# Antibody Fv mutations against ribosomal protein bS16

The target was small ribosomal subunit protein bS16 from Candidatus Tagabacteria.

Target sequence: MLKIRLQRVGRSKDPSFRLILTDSRKPPRSGKRLELLGSYDARRGSPQFKTERIKHWLSKGAQTSETANNLLVDAKIIEGKKKKVR

Starting Fv, numbered sequentially along each chain: VH: QVHLVQSGAEVKEPGSSVTVSCKASGGSLEYVEISWVRQAPGQGLEWMGGIYPDDGQQTSAQRFQGRVTFTADESTTTVYMDLSSLRSDDTAVYYCARTGDDDDDDDDGDYLNALASWGQGTLVTVSS VL: EIVMTQSPATLSLSSGERATLSCRASRSVSIMLAWYQQKPGQAPRLLIYDASKRLTGFSARFAGSGSGTEFTLTISSLQSEDSAIYYCQQIFPVNNLTFGQGTKVEIK

All structures were modeled, and every verdict on binding is a prediction drawn from them, not a measurement.

## Trial 1: VH D55->F

VH D55, in CDR-H2, formed a salt bridge with target R53 and lay against H56 on the same helix. The mutation was predicted to compromise affinity severely. The variant had no reliable pose, so its contacts could not be read, but a bulky, uncharged ring probably made a poor substitute for an acid beside arginine.

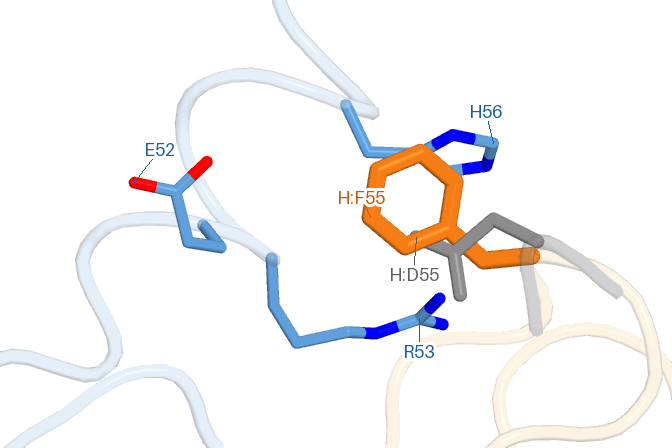
VH D55->F overlaid on the earlier pose near target E52, R53 and H56, with the old side chain gray, the new one orange and target residues blue. Only one of the repeated predictions is pictured each time, with dashes for its possible hydrogen bonds; the discussion ignores those that don't recur across predictions.

## Trial 2: VH Y31->E

VH Y31, in CDR-H1, rested on target L21, L34 and W57. With glutamate there, the Fv was expected to bind far more loosely. The model again found no convincing placement. Putting a charge against this hydrophobic patch was the likely cost.

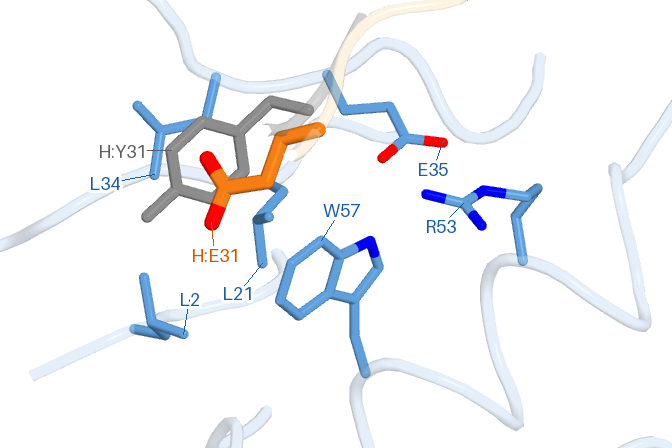
VH Y31->E near target L21, L34 and W57.

## Trial 3: VH D103->G

VH D103, in the acidic stretch of CDR-H3, paired with target K32. Predicted binding was on par with the incumbent, still the starting design. Glycine made no lasting contact, suggesting that the salt bridge had been worth little.

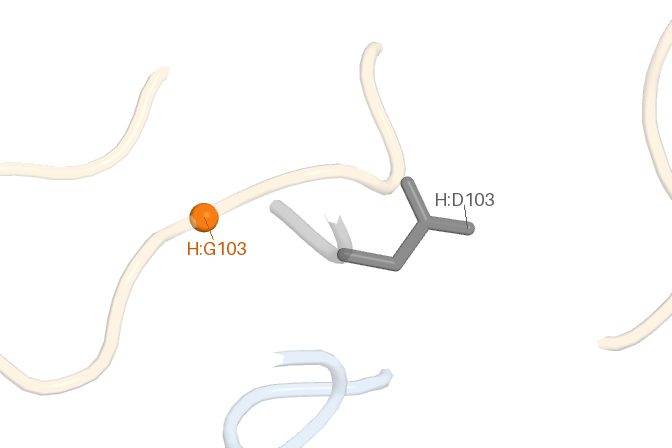
VH D103->G, with the old binder overlaid on the new pose.

## Trial 4: VH Q57->I and VH D110->R

VH Q57, in CDR-H2, lay against target E52 and R53 and hydrogen-bonded to their backbone. VH D110, in CDR-H3, only grazed target R33. According to the model, the pair increased binding, and both mutations entered the incumbent.

Isoleucine kept the packing without the hydrogen bonds, perhaps suiting the aliphatic stems of those side chains. Arginine had no stable contact in this model. The trial could not divide the credit between them.

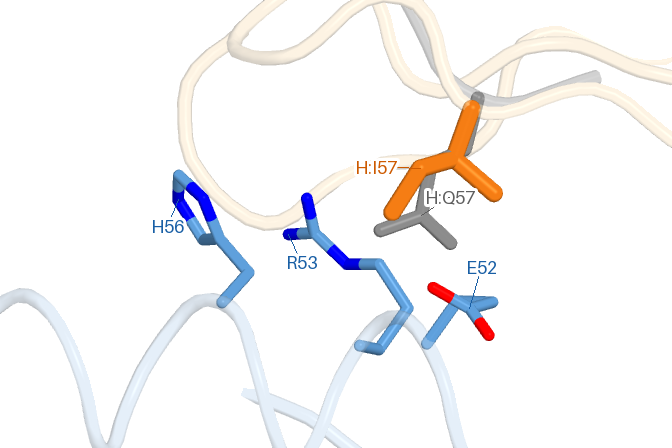
VH Q57->I near target E52, R53 and H56.

## Trial 5: VH Y31->R and VL V94->F

VH Y31 covered target L21, L34 and W57, while VL V94, in CDR-L3, touched target Q48, F49 and K50. Together the mutations sharply reduced predicted affinity and were dropped.

Arginine reached target L34, E35 and W57 but missed L21, and phenylalanine lost target K50. The hydrogen bond from VH D55 to target H56 also disappeared. Either mutation could have disturbed the fit.

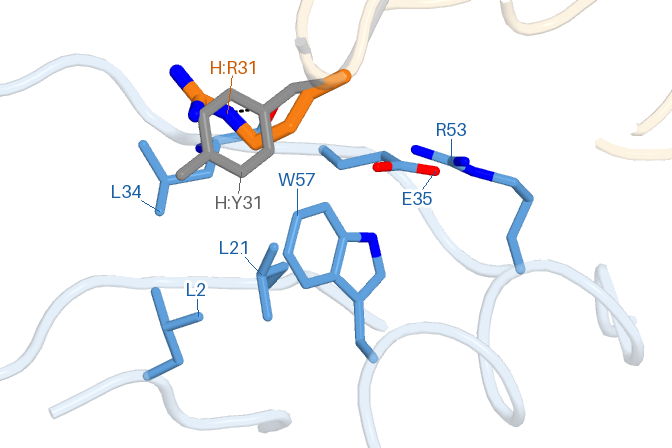
VH Y31->R near target L21, L34, E35 and W57.

## Trial 6: VH G109->L

VH G109, in CDR-H3, brushed target R33. The leucine variant was predicted to bind more tightly and became the incumbent.

Leucine itself found no steady partner, although VH D107 now met target R29 and hydrogen-bonded to its backbone. Replacing a flexible glycine may have favored a useful loop shape, but the contacts did not establish the cause.

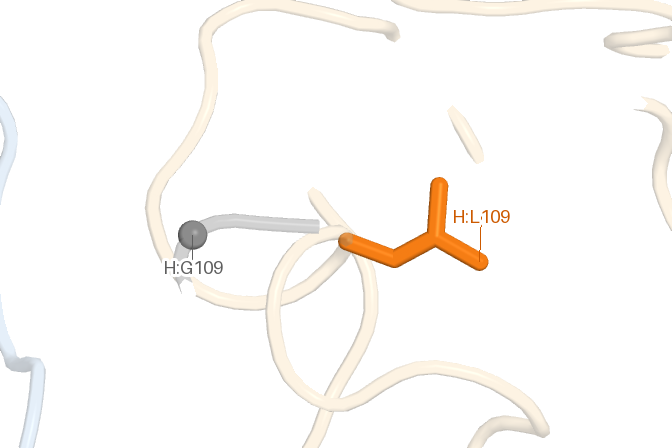
VH G109->L, with the old binder overlaid on the new pose.

## Trial 7: VH D102->N and VH N113->Q

Within CDR-H3, VH D102 had no regular target contact, and VH N113 only skimmed target L36 and K50. The double mutant was likely level with the incumbent in modeled binding and was not kept.

VH N102 remained uninvolved. The longer glutamine packed against target L36 and hydrogen-bonded to K50, and VH Y111 also reached target L36. These extra contacts brought no evident net benefit.

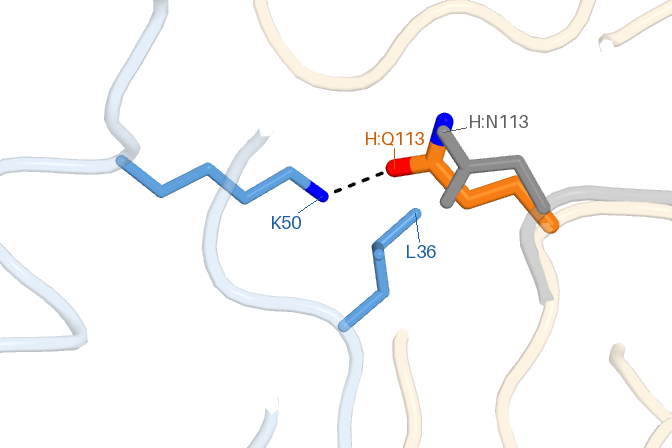
VH N113->Q near target L36 and K50.

## Trial 8: VH Y111->P

VH Y111, in CDR-H3, hydrogen-bonded to target Q7 and spread across I20, R33, L34 and E35. In the model, proline decreased binding.

Only the contact with target R33 survived at this position. Nearby, VH D107 let go of target R29, and VH D108 lost its salt bridge to target R33. Proline probably both removed a broad contact with the target's strands and distorted the loop.

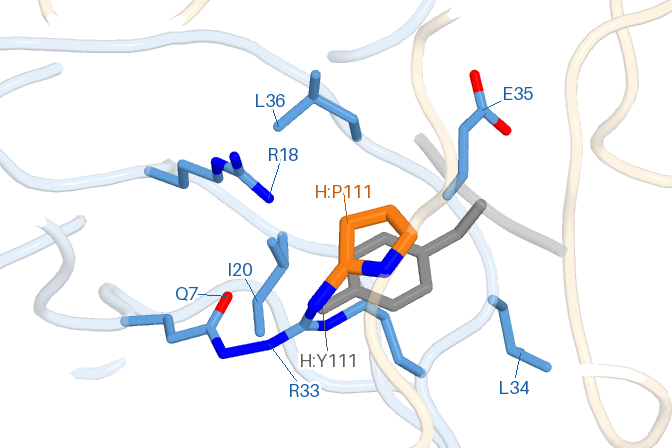
VH Y111->P near target Q7, I20, R33, L34 and E35.

## Trial 9: VL M32->Q

VL M32, in CDR-L1, leaned on target R18 and S39. The mutation spared predicted affinity, and the incumbent stood.

Glutamine hydrogen-bonded to both residues and still packed against target R18, while VH D107 lost its hydrogen bond to target R29. The new polar bonds may only have repaid the cost of shedding water from the amide.

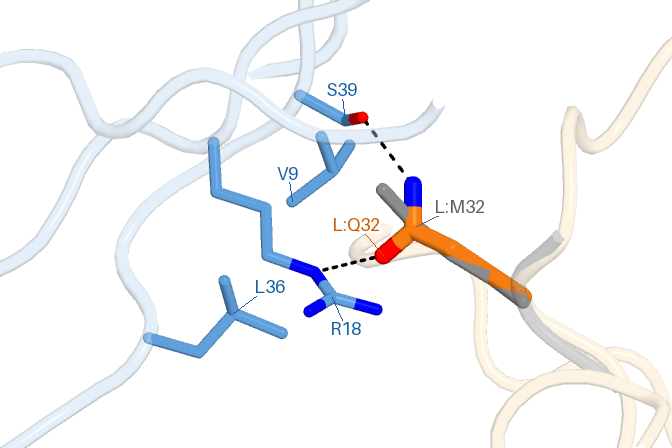
VL M32->Q near target R18 and S39.

## Trial 10: VH Y31->W

VH Y31 still sat on target L21, L34 and W57. With tryptophan, the Fv was expected to bind more loosely.

The larger ring touched target L34, E35 and W57 but left L21, as arginine had. Aromatic character alone was apparently insufficient, and tyrosine's shape seemed to fit the patch better.

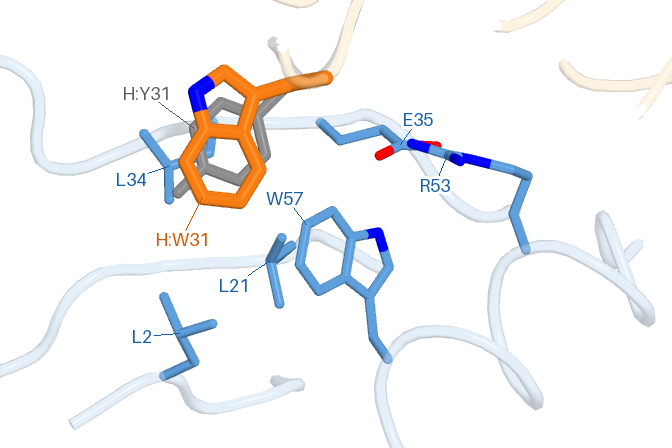
VH Y31->W near target L21, L34, E35 and W57.

## Trial 11: VH R110->P

In the incumbent's model, VH R110 hydrogen-bonded to the backbone of target L34. Predicted binding for the proline variant fell below the incumbent's.

Proline made no sustained contact, and VH D107 came away from target R29. Proline cannot donate a hydrogen bond and restricts the backbone, and either property could have mattered.

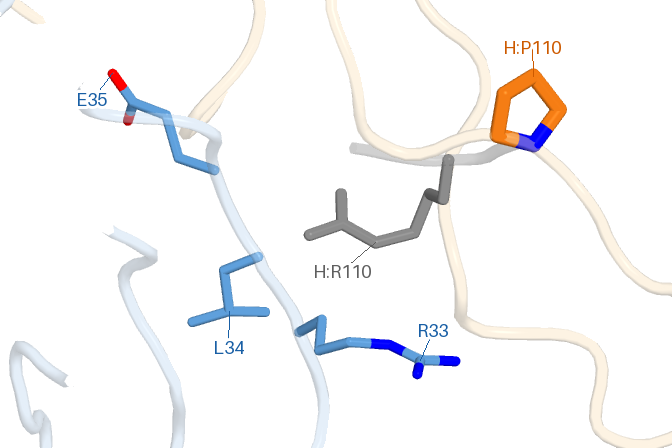
VH R110->P near target R33, L34 and E35.

## Trial 12: VH D107->G

VH D107, in CDR-H3, touched target R29 and hydrogen-bonded to its backbone. According to the model, glycine left binding essentially unaffected, so the incumbent stayed.

Both interactions vanished at no clear cost. They were therefore unlikely to explain the gain from VH G109->L or the losses from the prolines.

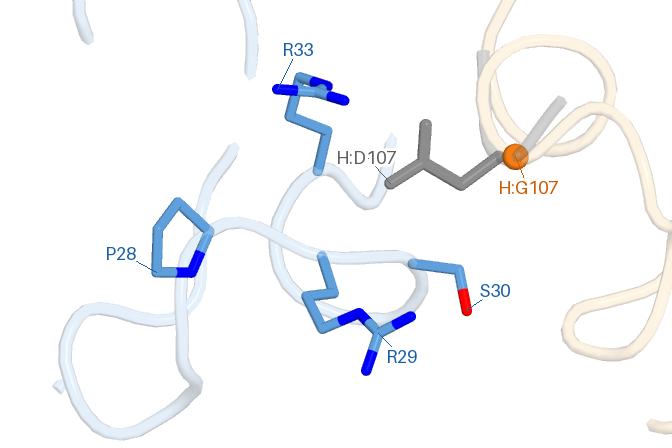
VH D107->G near target P28, R29, S30 and R33.

## Trial 13: VH R110->D

This mutation restored the starting residue in place of the arginine that bonded to the backbone of target L34. It compromised predicted affinity.

Aspartate formed a salt bridge with target R33, while the bond to L34 and the VH D107 contacts were lost. With the proline result, this suggested that arginine's reach and hydrogen bonding mattered more than opposing the target's charge. It also supported a role for VH R110 in trial 4.

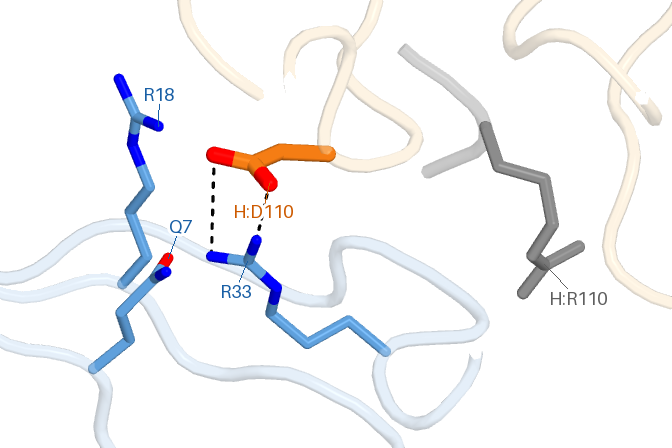
VH R110->D near target Q7, R18 and R33, with the old binder overlaid on the new pose.

## Trial 14: VH D108->N

VH D108, in CDR-H3, made a salt bridge with target R33. The asparagine variant was expected to bind much like the incumbent and was not adopted.

The neutral amide barely reached target R33, and VH D107 lost its hydrogen bond. Another charge pair in this loop appeared dispensable, perhaps because water competed for it.

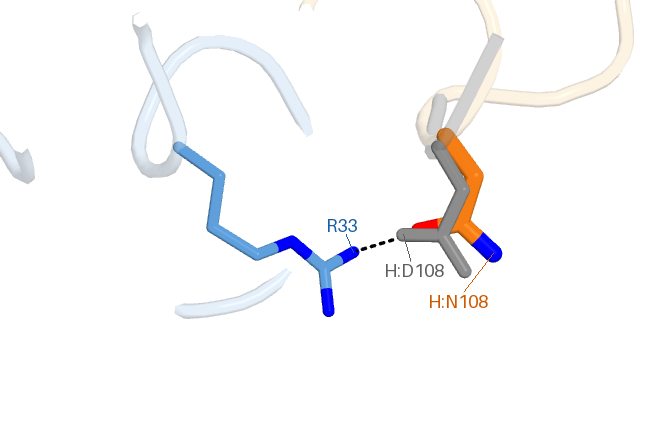
VH D108->N near target R33.

## Trial 15: VH L112->M

VH L112, in CDR-H3, lay against target R18. Modeled binding was on par with the incumbent, which kept its leucine.

Methionine preserved that contact, though the VH D107 hydrogen bond again disappeared. Either nonpolar side chain seemed adequate beside the target's arginine.

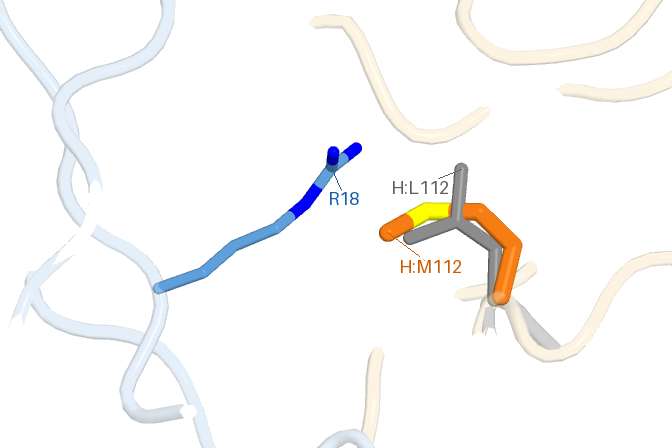
VH L112->M near target R18.

## Trial 16: VH Y31->R

Here arginine was the only mutation, replacing the tyrosine on target L21, L34 and W57. In the model, it decreased binding.

Arginine again traded target L21 for E35. VL V94 also lost target F49, and VH D107 its hydrogen bond. Poorer coverage of the hydrophobic patch was the likely cause. Arginine could thus explain part of the larger drop in trial 5, although the background had since changed.

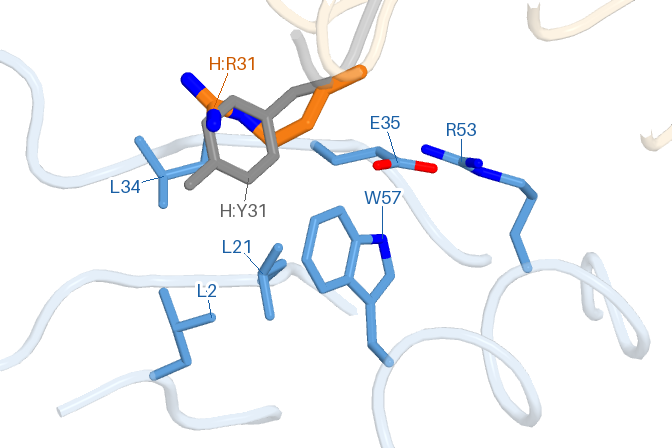
VH Y31->R near target L21, L34, E35 and W57.

## Trial 17: VL P93->D

VL P93, in CDR-L3, packed against target L36, G38 and S39. The mutation boosted predicted affinity and joined the incumbent.

Aspartate touched target Q48 instead, and the neighborhood rearranged. VH E33 gained a salt bridge with target K50, VH Y52 switched from hydrogen bonding to packing with that lysine, and VH N113 settled against target L36. VH D107 lost its hydrogen bond. Removing proline may have let CDR-L3 reseat, since the aspartate made no salt bridge itself.

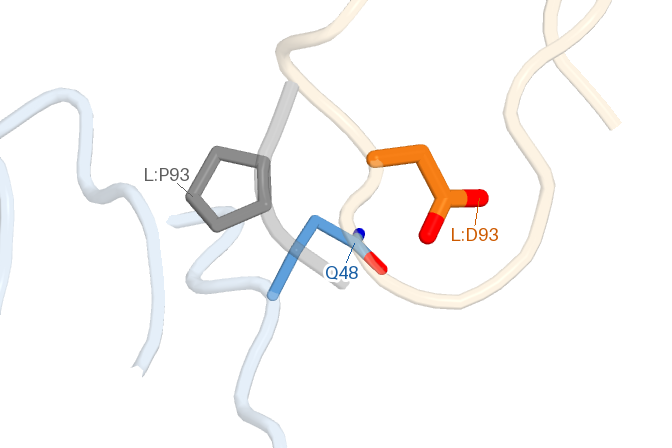
VL P93->D near target Q48, with the old binder overlaid on the new pose.

## The resulting design

The best design carried VH Q57->I, VH G109->L, VH D110->R and VL P93->D. Its interface was confidently modeled, and its predicted binding was far better than at the start.

Final sequence: VH: QVHLVQSGAEVKEPGSSVTVSCKASGGSLEYVEISWVRQAPGQGLEWMGGIYPDDGIQTSAQRFQGRVTFTADESTTTVYMDLSSLRSDDTAVYYCARTGDDDDDDDDLRYLNALASWGQGTLVTVSS VL: EIVMTQSPATLSLSSGERATLSCRASRSVSIMLAWYQQKPGQAPRLLIYDASKRLTGFSARFAGSGSGTEFTLTISSLQSEDSAIYYCQQIFDVNNLTFGQGTKVEIK

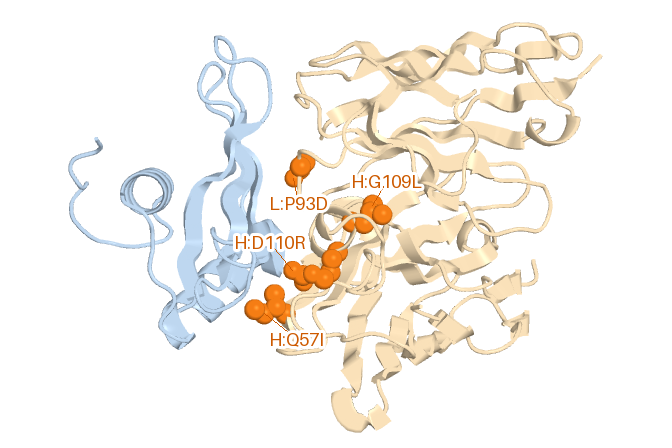
The whole final complex, with the target pale blue, the binder pale orange and the mutated side chains as orange spheres.

## What the predictions favored

The clearest preferences were for tyrosine at VH 31, covering target L21, L34 and W57, and aspartate at VH 55, beside target R53 and H56. CDR-H3 did best with tyrosine at VH 111, spanning target Q7, I20, R33 and E35, arginine at VH 110, reaching the backbone of target L34, and leucine over glycine at VH 109.

Aspartate was favored over proline at VL 93. In the resulting pose, VL F92 lay along target S39 to D41, and VL V94 covered target L36, G38 and Q48 to K50. Isoleucine at VH 57 was compatible with the target's helix but was never tested alone.

The predictions argued against charge or a larger ring at VH 31, phenylalanine at VH 55, proline at VH 110 or 111, and aspartate at VH 110. The acids at VH 103, 107 and 108 were individually expendable, VH 112 accepted methionine, and VL 32 accepted glutamine. Overall, well-fitted side chains and loop shape appeared to count for more than added hydrogen bonds or salt bridges.